# A minibinder interface on inosine/xanthosine triphosphatase

The binder covers a surface of Pseudovibrio inosine/xanthosine triphosphatase that runs from a helix bearing acidic side chains, across an exposed loop, to a largely hydrophobic pocket. Two binder helices lie over the helix and loop, while the binder's C-terminal tail reaches the pocket.

Target sequence: MKICVASQNPVKIAAAREAFEKVFPESVCDVVALAAPSGVPDQPLGDNETLLGAQNRADYAQGEAQDCDFWVSLEGGIDVVGEQYFTFAWFVIQAADGRISRTRSMTLPLPGKVMQLVREGIELGYAFDQLYELKNSKHSDGAFGIITEGLHTRKSVYFDSLCCALMPFKNTVFQENI

Starting binder sequence: SENLTPEEFYERARAARKSMREGYQEYKRLAEAGELTEEQQAERRAALREQMAEMTEKGYDDYDNF

Here is the predicted structure of the unmutated complex.
């Protein structure tokens, strides 16, 4: 089983490998990685723009590495519900047979100070680096690790989300006609 | 040689990502409209690939916002 991850980020690559190995334990997983553009603004707003970014990265990866069984991408975004800001990601898995699975991660509420910087046009990751590197030199786990105090990590959220996204390719209930 | 502040690095990375975004959007638009030959698509993809490689080398391509 050959899997292309549309990122060279080691955390994303490791999470994808682990998710595929967990869901398909009898398969040998060969993971390759390449950097892929999102084709959307750097800080996607809302589900549609964030999902488009993930989809665009997967499409690019499929065009560049055609001899794979799966192409895997994710894109982080910000949601605004009422006056509250949240972060989440969309995950896309494309199979060589043309099937596509999409799932959204769990959602994390954002502190007001982070929200203020994002409204000023500062990307979420940069906003966190500015605010929490000054306050906590140990924060390298992104928004989830910092805000949840280590209850969730970037890698664990990626892994759990990818396991969900893999189910249309594993569970035969997705092949039932309706 | 350049000694970049964190702010200068960030702005350069944003500019590089914007350029890549616009180039990829234009490629997709033309390809989906059927306005590129197979040779022209290959040439544009090669240019995008070279641009992505340069961004990766400089650390501009994967800014984790999640």
């Amino acid at each position: 089983m050959k899997i292309c991850v549309a990122s060279q980020n080691p955390v994303k690559i490791a999470a994808a490998r682990e998710a595929f190995e967990k869901v398909f334990p009898e398969s040998v997983c060969d993971v390759v990685a390449l950097a892929a553009p999102s084709g959307v603004p750097d800080q996607p707003l809302g589900d549609n723009e964030t999902l488009l970014g993930a989809q665009n990265r997967a499409d690019y990866a499929q065009g560049e590495a055609q001899d794979c069984d799966f192409w895997v991408s994710l894109e982080g975004g910000i949601d605004v519900v009422g006056e509250q800001y949240f972060t989440f990601a969309w995950f896309v898995i494309q199979a060589a047979d043309g099937r596509i699975s999409r799932t959204r991660s769990m959602t994390l509420p954002l502190p007001g100070k982070v929200m203020q910087l994002v409204r000023e046009g500062i990307e979420l990751g940069y906003a966190f680096d500015q605010l929490y590197e000054l306050k906590n030199s140990k924060h390298s786990d992104g928004a989830f690790g910092i805000i949840t105090e280590g209850l969730h990590t970037r890698k664990s959220v990626y892994f759990d989300s990818l396991c969900c996204a893999l189910m249309p390719f594993k569970n035969t209930v997705f092949q039932e006609n309706i | 040689s350049e000694n970049l502040t964190p702010e200068e690095f960030y702005e350069r990375a944003r500019a590089a990502r914007k350029s890549m975004r616009e180039g990829y959007q234009e490629y997709k638009r033309l390809a989906e409209a059927g306005e590129l030959t197979e040779e022209q698509q290959a040439e544009r993809r090669a240019a995008l690939r070279e641009q992505m490689a340069e961004m990766t080398e400089k650390g501009y391509d994967d800014y984790d916002n999640f």

All structures and binding outcomes here are predictions, with no affinity measurements behind them. Each design is compared with the parent sequence, the best one so far, which changes only when a mutation is carried forward.

## The helical body

Y24M replaces a tyrosine in the binder's first helix that rests against target P37, N56 and Y60 and hydrogen-bonds to the backbone of the latter two. Predicted binding with Y24M worsens sharply. The methionine finds no lasting contact and the binder shifts, suggesting that a flexible chain cannot replace the broad ring and its hydroxyl.

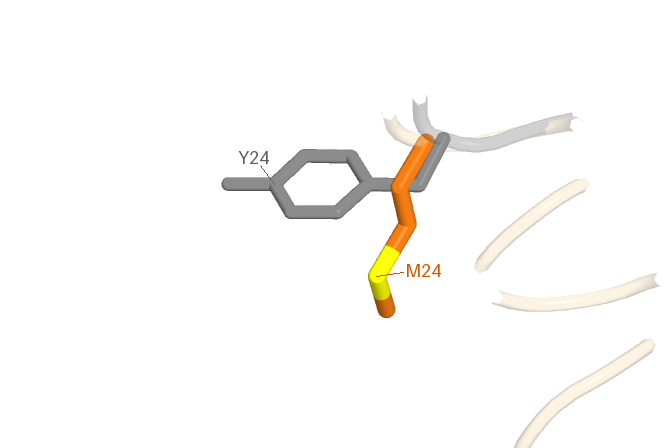
Y24M, with the parent overlaid on the new pose; close-ups show the old side chain in gray, the new in orange and any target residues in blue. These views use one predicted model apiece and draw its polar contacts as dashes; the text follows the consensus of the predictions, so the two can differ.

Q41K changes a second-helix glutamine that has no stable contact with the target. In the model it appears to enhance binding, and it is carried forward. The lysine makes no stable contact either, but in the tail D62 gains a hydrogen bond to target N9, and Y63 trades target Y126 for D42 and R57. The contacts do not explain how the mutation produces this effect.

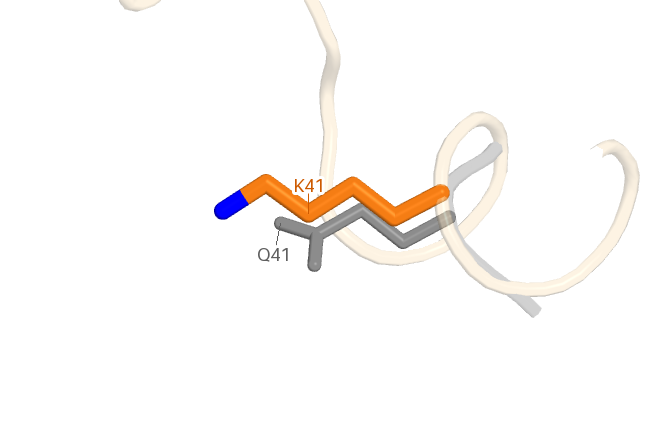
Q41K in the binder's second helix.

T56V alters a second-helix threonine that lies against target Q8. It makes for a better predicted binder and joins Q41K in the parent sequence. The valine only grazes target A35. Replacing a hydroxyl with a methyl may suit that nonpolar neighbor, though so light a contact is a weak explanation.

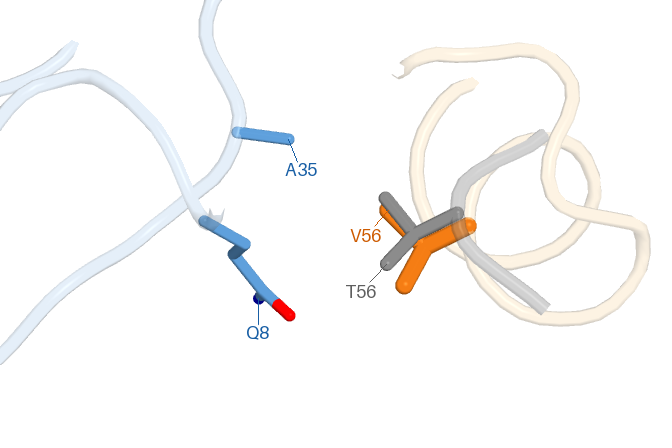
T56V with target Q8 and A35.

R17L removes a first-helix arginine that forms salt bridges with target D42 and E123. The variant is predicted to be strongly affinity-lowering. Leucine merely brushes D42, and the binder adopts another pose. The arginine probably positions the binder by tying together two acidic target loops.

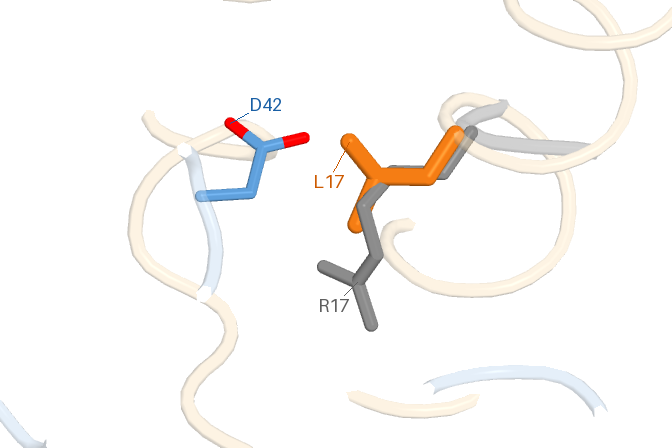
R17L with target D42, the parent overlaid on the new pose.

## Polar contacts of the tail and second helix

Y63P replaces a tail tyrosine that lies against target D42 and E123 and hydrogen-bonds to target R57. The computed result: essentially no change in binding, so the parent stays. Proline keeps the D42 contact, and binder D62 gains a salt bridge to target K12. The ring seems dispensable, perhaps because neighboring contacts compensate.

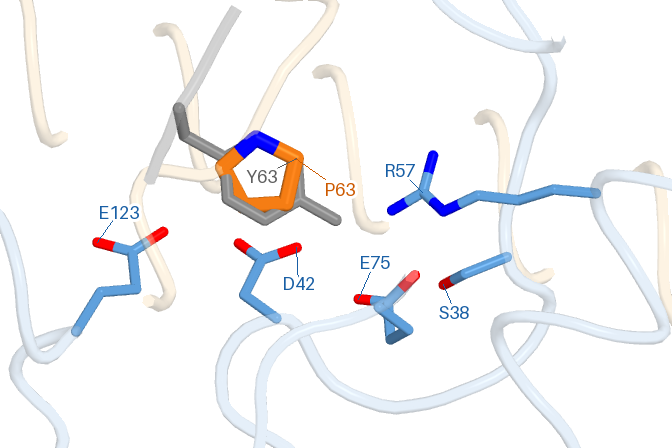
Y63P with target S38, D42, R57, E75 and E123.

R49E reverses the charge of a second-helix arginine that pairs with target E64. Modeled binding worsens greatly. The glutamate sits close to E64, so an attraction likely becomes a repulsion.

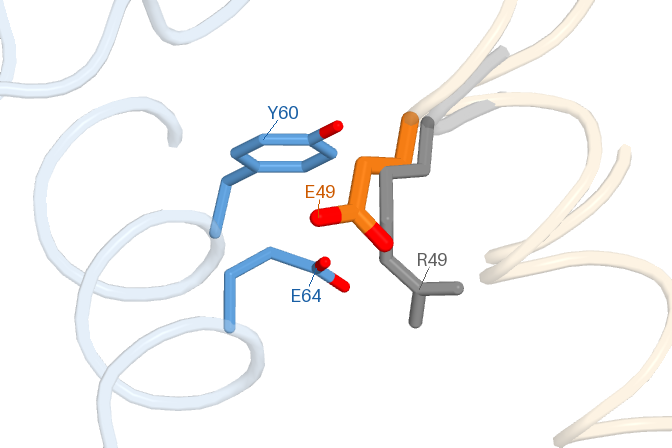
R49E with target Y60 and E64.

R49G removes the side chain from that same partner of target E64. This modeled change appears to impair binding severely. The glycine backbone hydrogen-bonds to target Y60, but the salt bridge is gone. Since glycine brings no repelling charge, loss of the bridge is the likely common cause in both designs, although glycine may also loosen the helix.

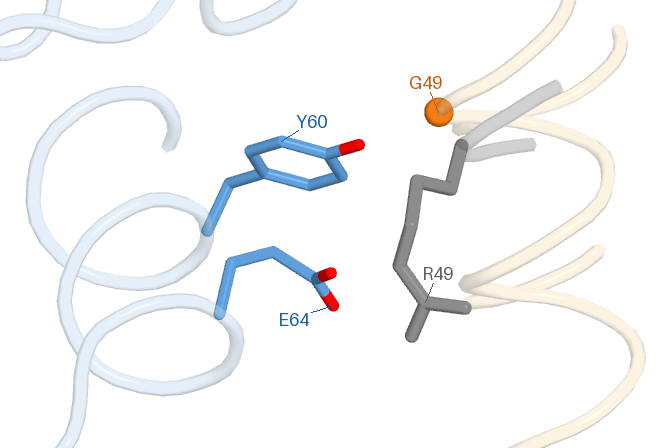
R49G with target Y60 and E64.

Y63D puts an acid in place of the tail tyrosine that contacts target D42, R57 and E123. It makes for a worse predicted binder. The aspartate turns to target S7, N9 and K12, forming hydrogen bonds and a salt bridge. Meanwhile binder D62 pairs with target R57 but approaches the like-charged D42, and binder Y10 loses target E123. Given that proline is tolerated, this rearrangement probably costs more than losing the ring.

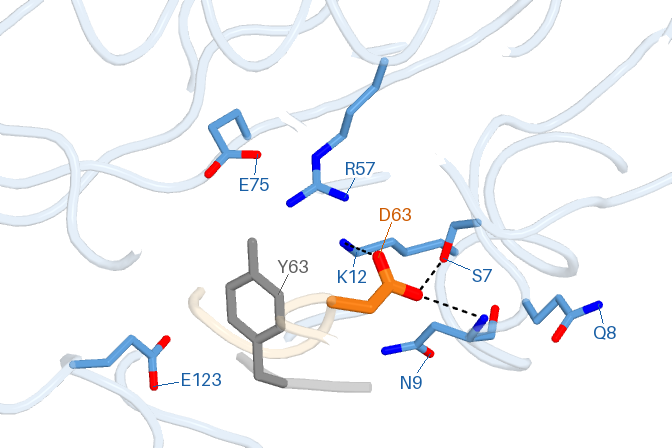
Y63D with target residues including S7, N9, K12, R57 and E123.

## The first helix against target P37, N56 and Y60

Y24E exchanges the binder tyrosine that covers these three residues and hydrogen-bonds to the backbone of target N56. The variant is computed to be strongly affinity-lowering. Glutamate holds no contact, and the binder sits differently. A charged group is presumably ill suited to lying against proline and tyrosine rings.

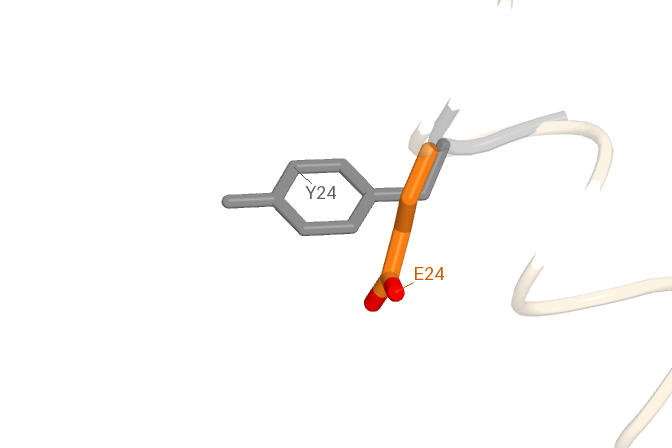
Y24E, with the parent overlaid on the new pose.

Y24D substitutes a shorter acid for the same ring over target P37, N56 and Y60. The prediction: a much worse binder. Again the contacts vanish and the pose changes. With methionine and both acids faring poorly, the site appears to need tyrosine's shape or hydrogen bonding, beyond simply an uncharged residue.

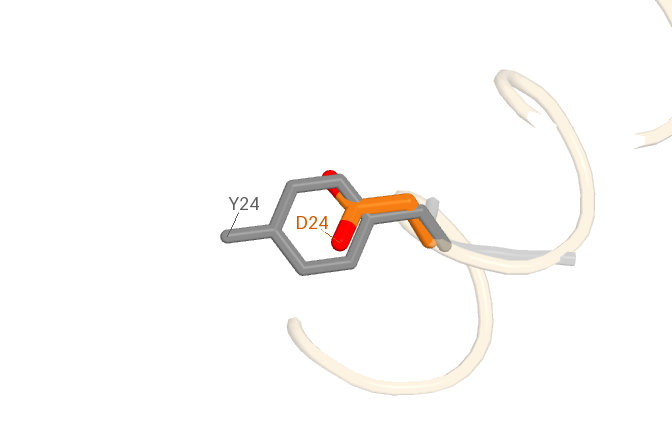
Y24D, with the parent overlaid on the new pose.

## The tail and the pocket

D62M replaces the tail aspartate that hydrogen-bonds to target N9. Predicted binding with D62M worsens. Methionine finds no stable partner, and binder D61 and N65 lose contacts with target A35 and Q43, respectively. The short polar side chain may help hold the surrounding tail in place.

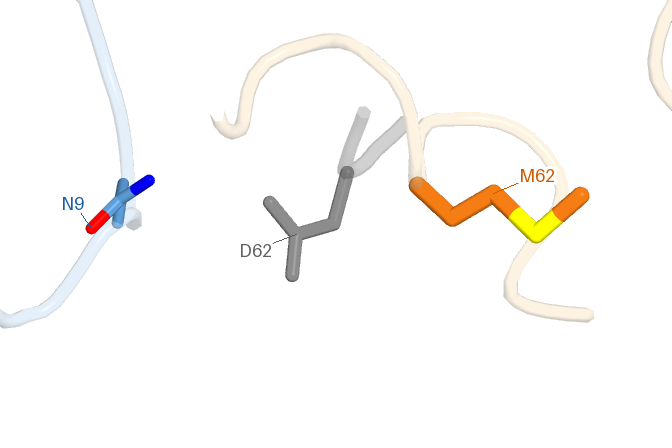
D62M with target N9.

N65K changes a tail asparagine that hydrogen-bonds to target E75, to the backbone of target D42 and G76, and through its own backbone to target Q43. As modeled, it appears to impair binding. Lysine keeps none of these bonds, and neighboring tail contacts are lost too. A compact amide both donates and accepts hydrogen bonds, which probably suits this site better than a long cation.

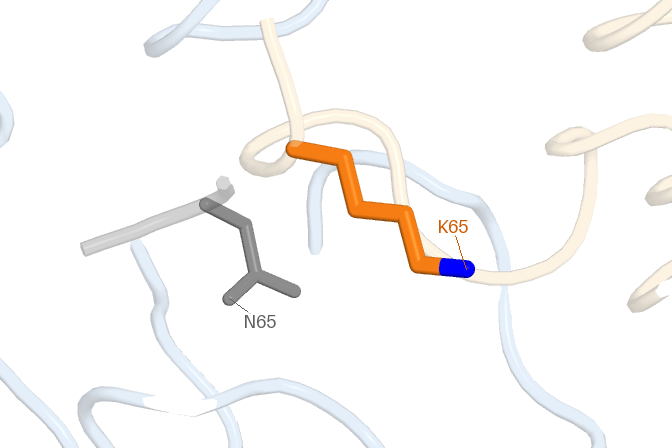
N65K, with the parent overlaid on the new pose.

F66M alters the binder's terminal phenylalanine, which nestles among target G76, T87, F88, A89, S105, F144, V157 and Y158. It makes for a roughly unchanged binder in the prediction and is not adopted. Methionine still reaches F88, A89, F144 and Y158, while binder N65 gains a backbone hydrogen bond with target G77. A flexible hydrophobic chain seems to fill the pocket adequately.

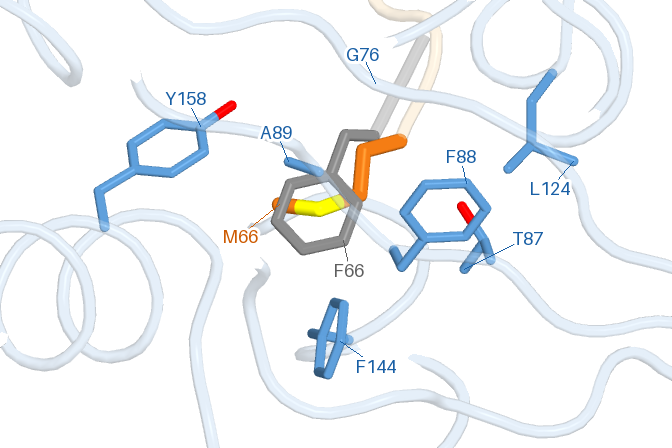
F66M with target residues including F88, A89, F144 and Y158.

## The helices around target P37

M20L replaces a first-helix methionine that leans on target P37. The variant is predicted to be strongly affinity-lowering. Leucine still touches P37, so the local contact does not explain the drop. Its branched shape may subtly reseat the binder: Y10, D61 and D62 lose interactions with the target, although D64 and F66 gain some.

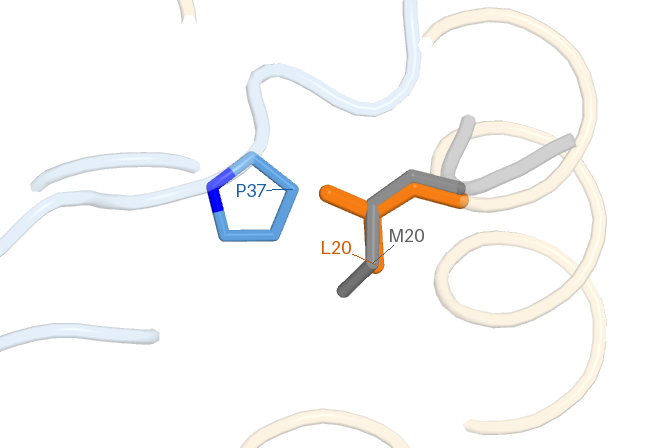
M20L with target P37.

M20Q gives that same neighbor of target P37 a polar amide. The modeled outcome: a far worse binder. Glutamine makes no lasting contact and the pose changes. Together with leucine, it suggests that this position needs both nonpolar character and methionine's unbranched shape.

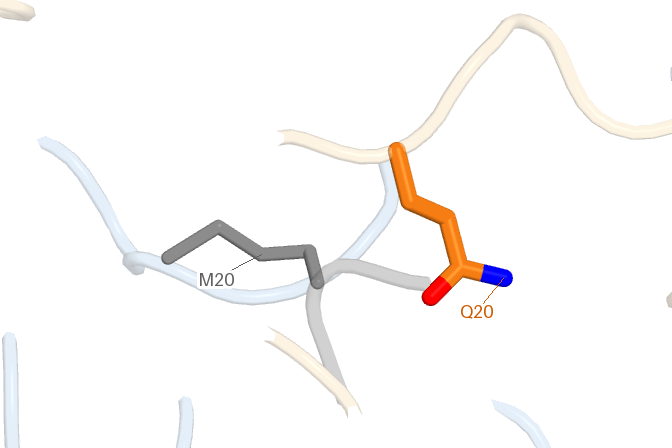
M20Q, with the parent overlaid on the new pose.

M52R changes the second-helix methionine lying across target A35, A36 and P37. Computed binding worsens markedly. The binder takes a different pose, with the arginine paired to target D42. The small nonpolar patch probably cannot accommodate a charge, and the new salt bridge does not appear to repay the lost fit.

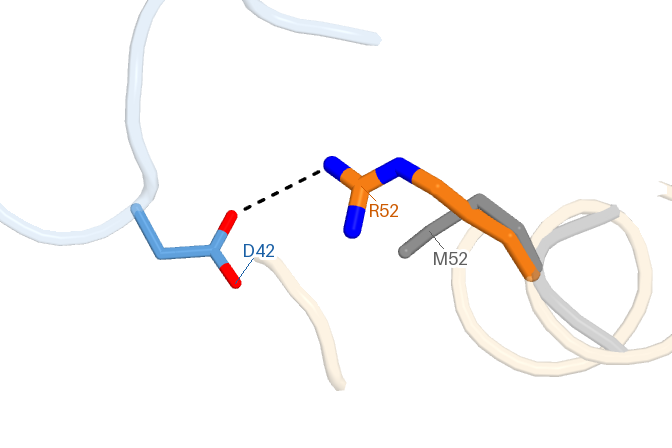
M52R with target D42, the parent overlaid on the new pose.

## The tail near target R154

D64V replaces a tail aspartate that forms a salt bridge with target R154 and a backbone hydrogen bond with target G125. In the model it appears to impair binding severely. Valine settles against target E123 and Y126, and the binder shifts. The charge pair likely fixes the tail's path in a way that nonpolar contact cannot.

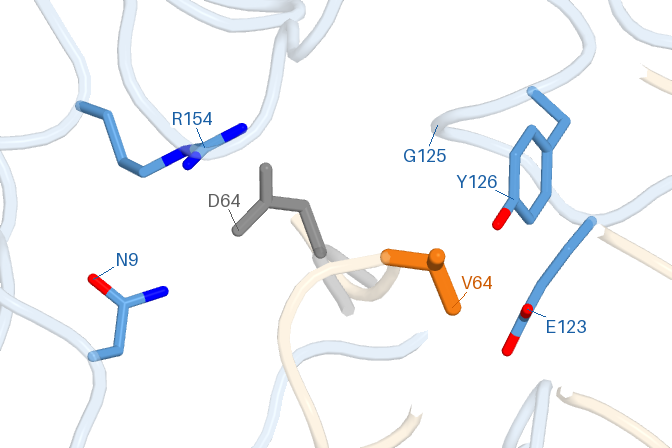
D64V with target N9, E123, G125, Y126 and R154.

F66Y adds a hydroxyl to the binder ring in the pocket lined by target F88, F144, V157 and Y158. It makes for a worse predicted binder. Tyrosine retains most of the packing and hydrogen-bonds to target S105, while its backbone bonds to R154 and Y158. However, binder D64 and N65 lose backbone hydrogen bonds to target G125 and Q43. Burying the hydroxyl and adjusting the tail may cost more than the new bonds return.

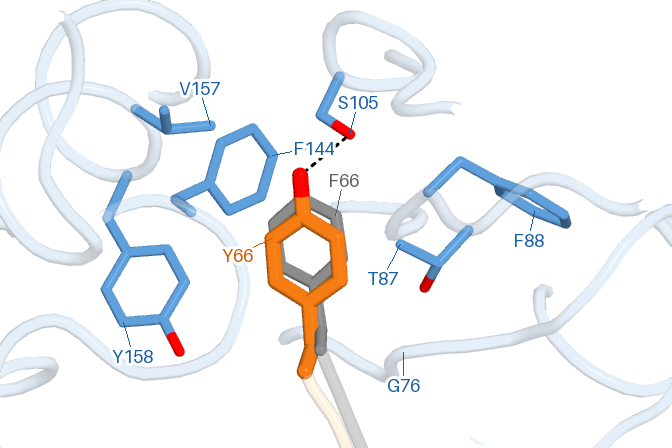
F66Y with target residues including F88, S105, F144, V157 and Y158.

## What this target wants from a binder

The best design is Q41K+T56V, which has a confidently modeled interface and is predicted to bind far better than the starting design.

Final binder sequence: SENLTPEEFYERARAARKSMREGYQEYKRLAEAGELTEEQKAERRAALREQMAEMVEKGYDDYDNF

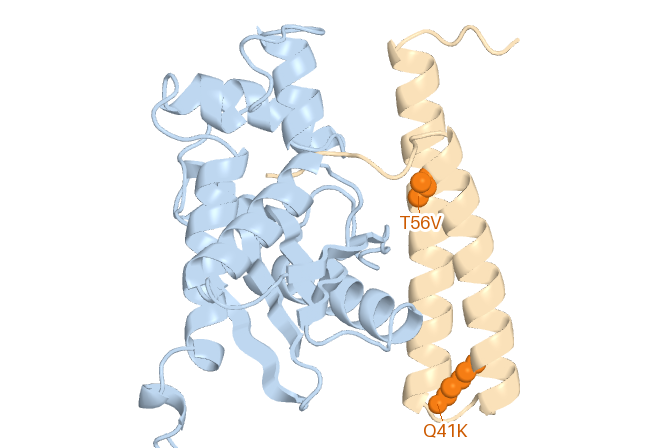
The final complex, with the target in pale blue, the binder in pale orange and the Q41K and T56V side chains as orange spheres.

The predictions favor a close-fitting, uncharged cluster around target P37, made of binder M20, Y24 and M52. They also favor complementary charges: binder R17 facing target D42 and E123, binder R49 facing target E64, and binder D64 facing target R154. In the tail, short polar side chains at 62 and 65 are preferred, with phenylalanine or methionine at 66 for the pocket and tyrosine or proline at 63. Binder K41 and V56 are favored despite having little or no direct contact.

The models argue against charged or amide side chains in the cluster around target P37, and even against the hydrophobic swaps M20L and Y24M. They also disfavor removing the salt-bridging side chains, placing aspartate at binder position 63 or adding a hydroxyl at 66. New contacts alone are a poor guide, since several designs gain them while predicted binding falls.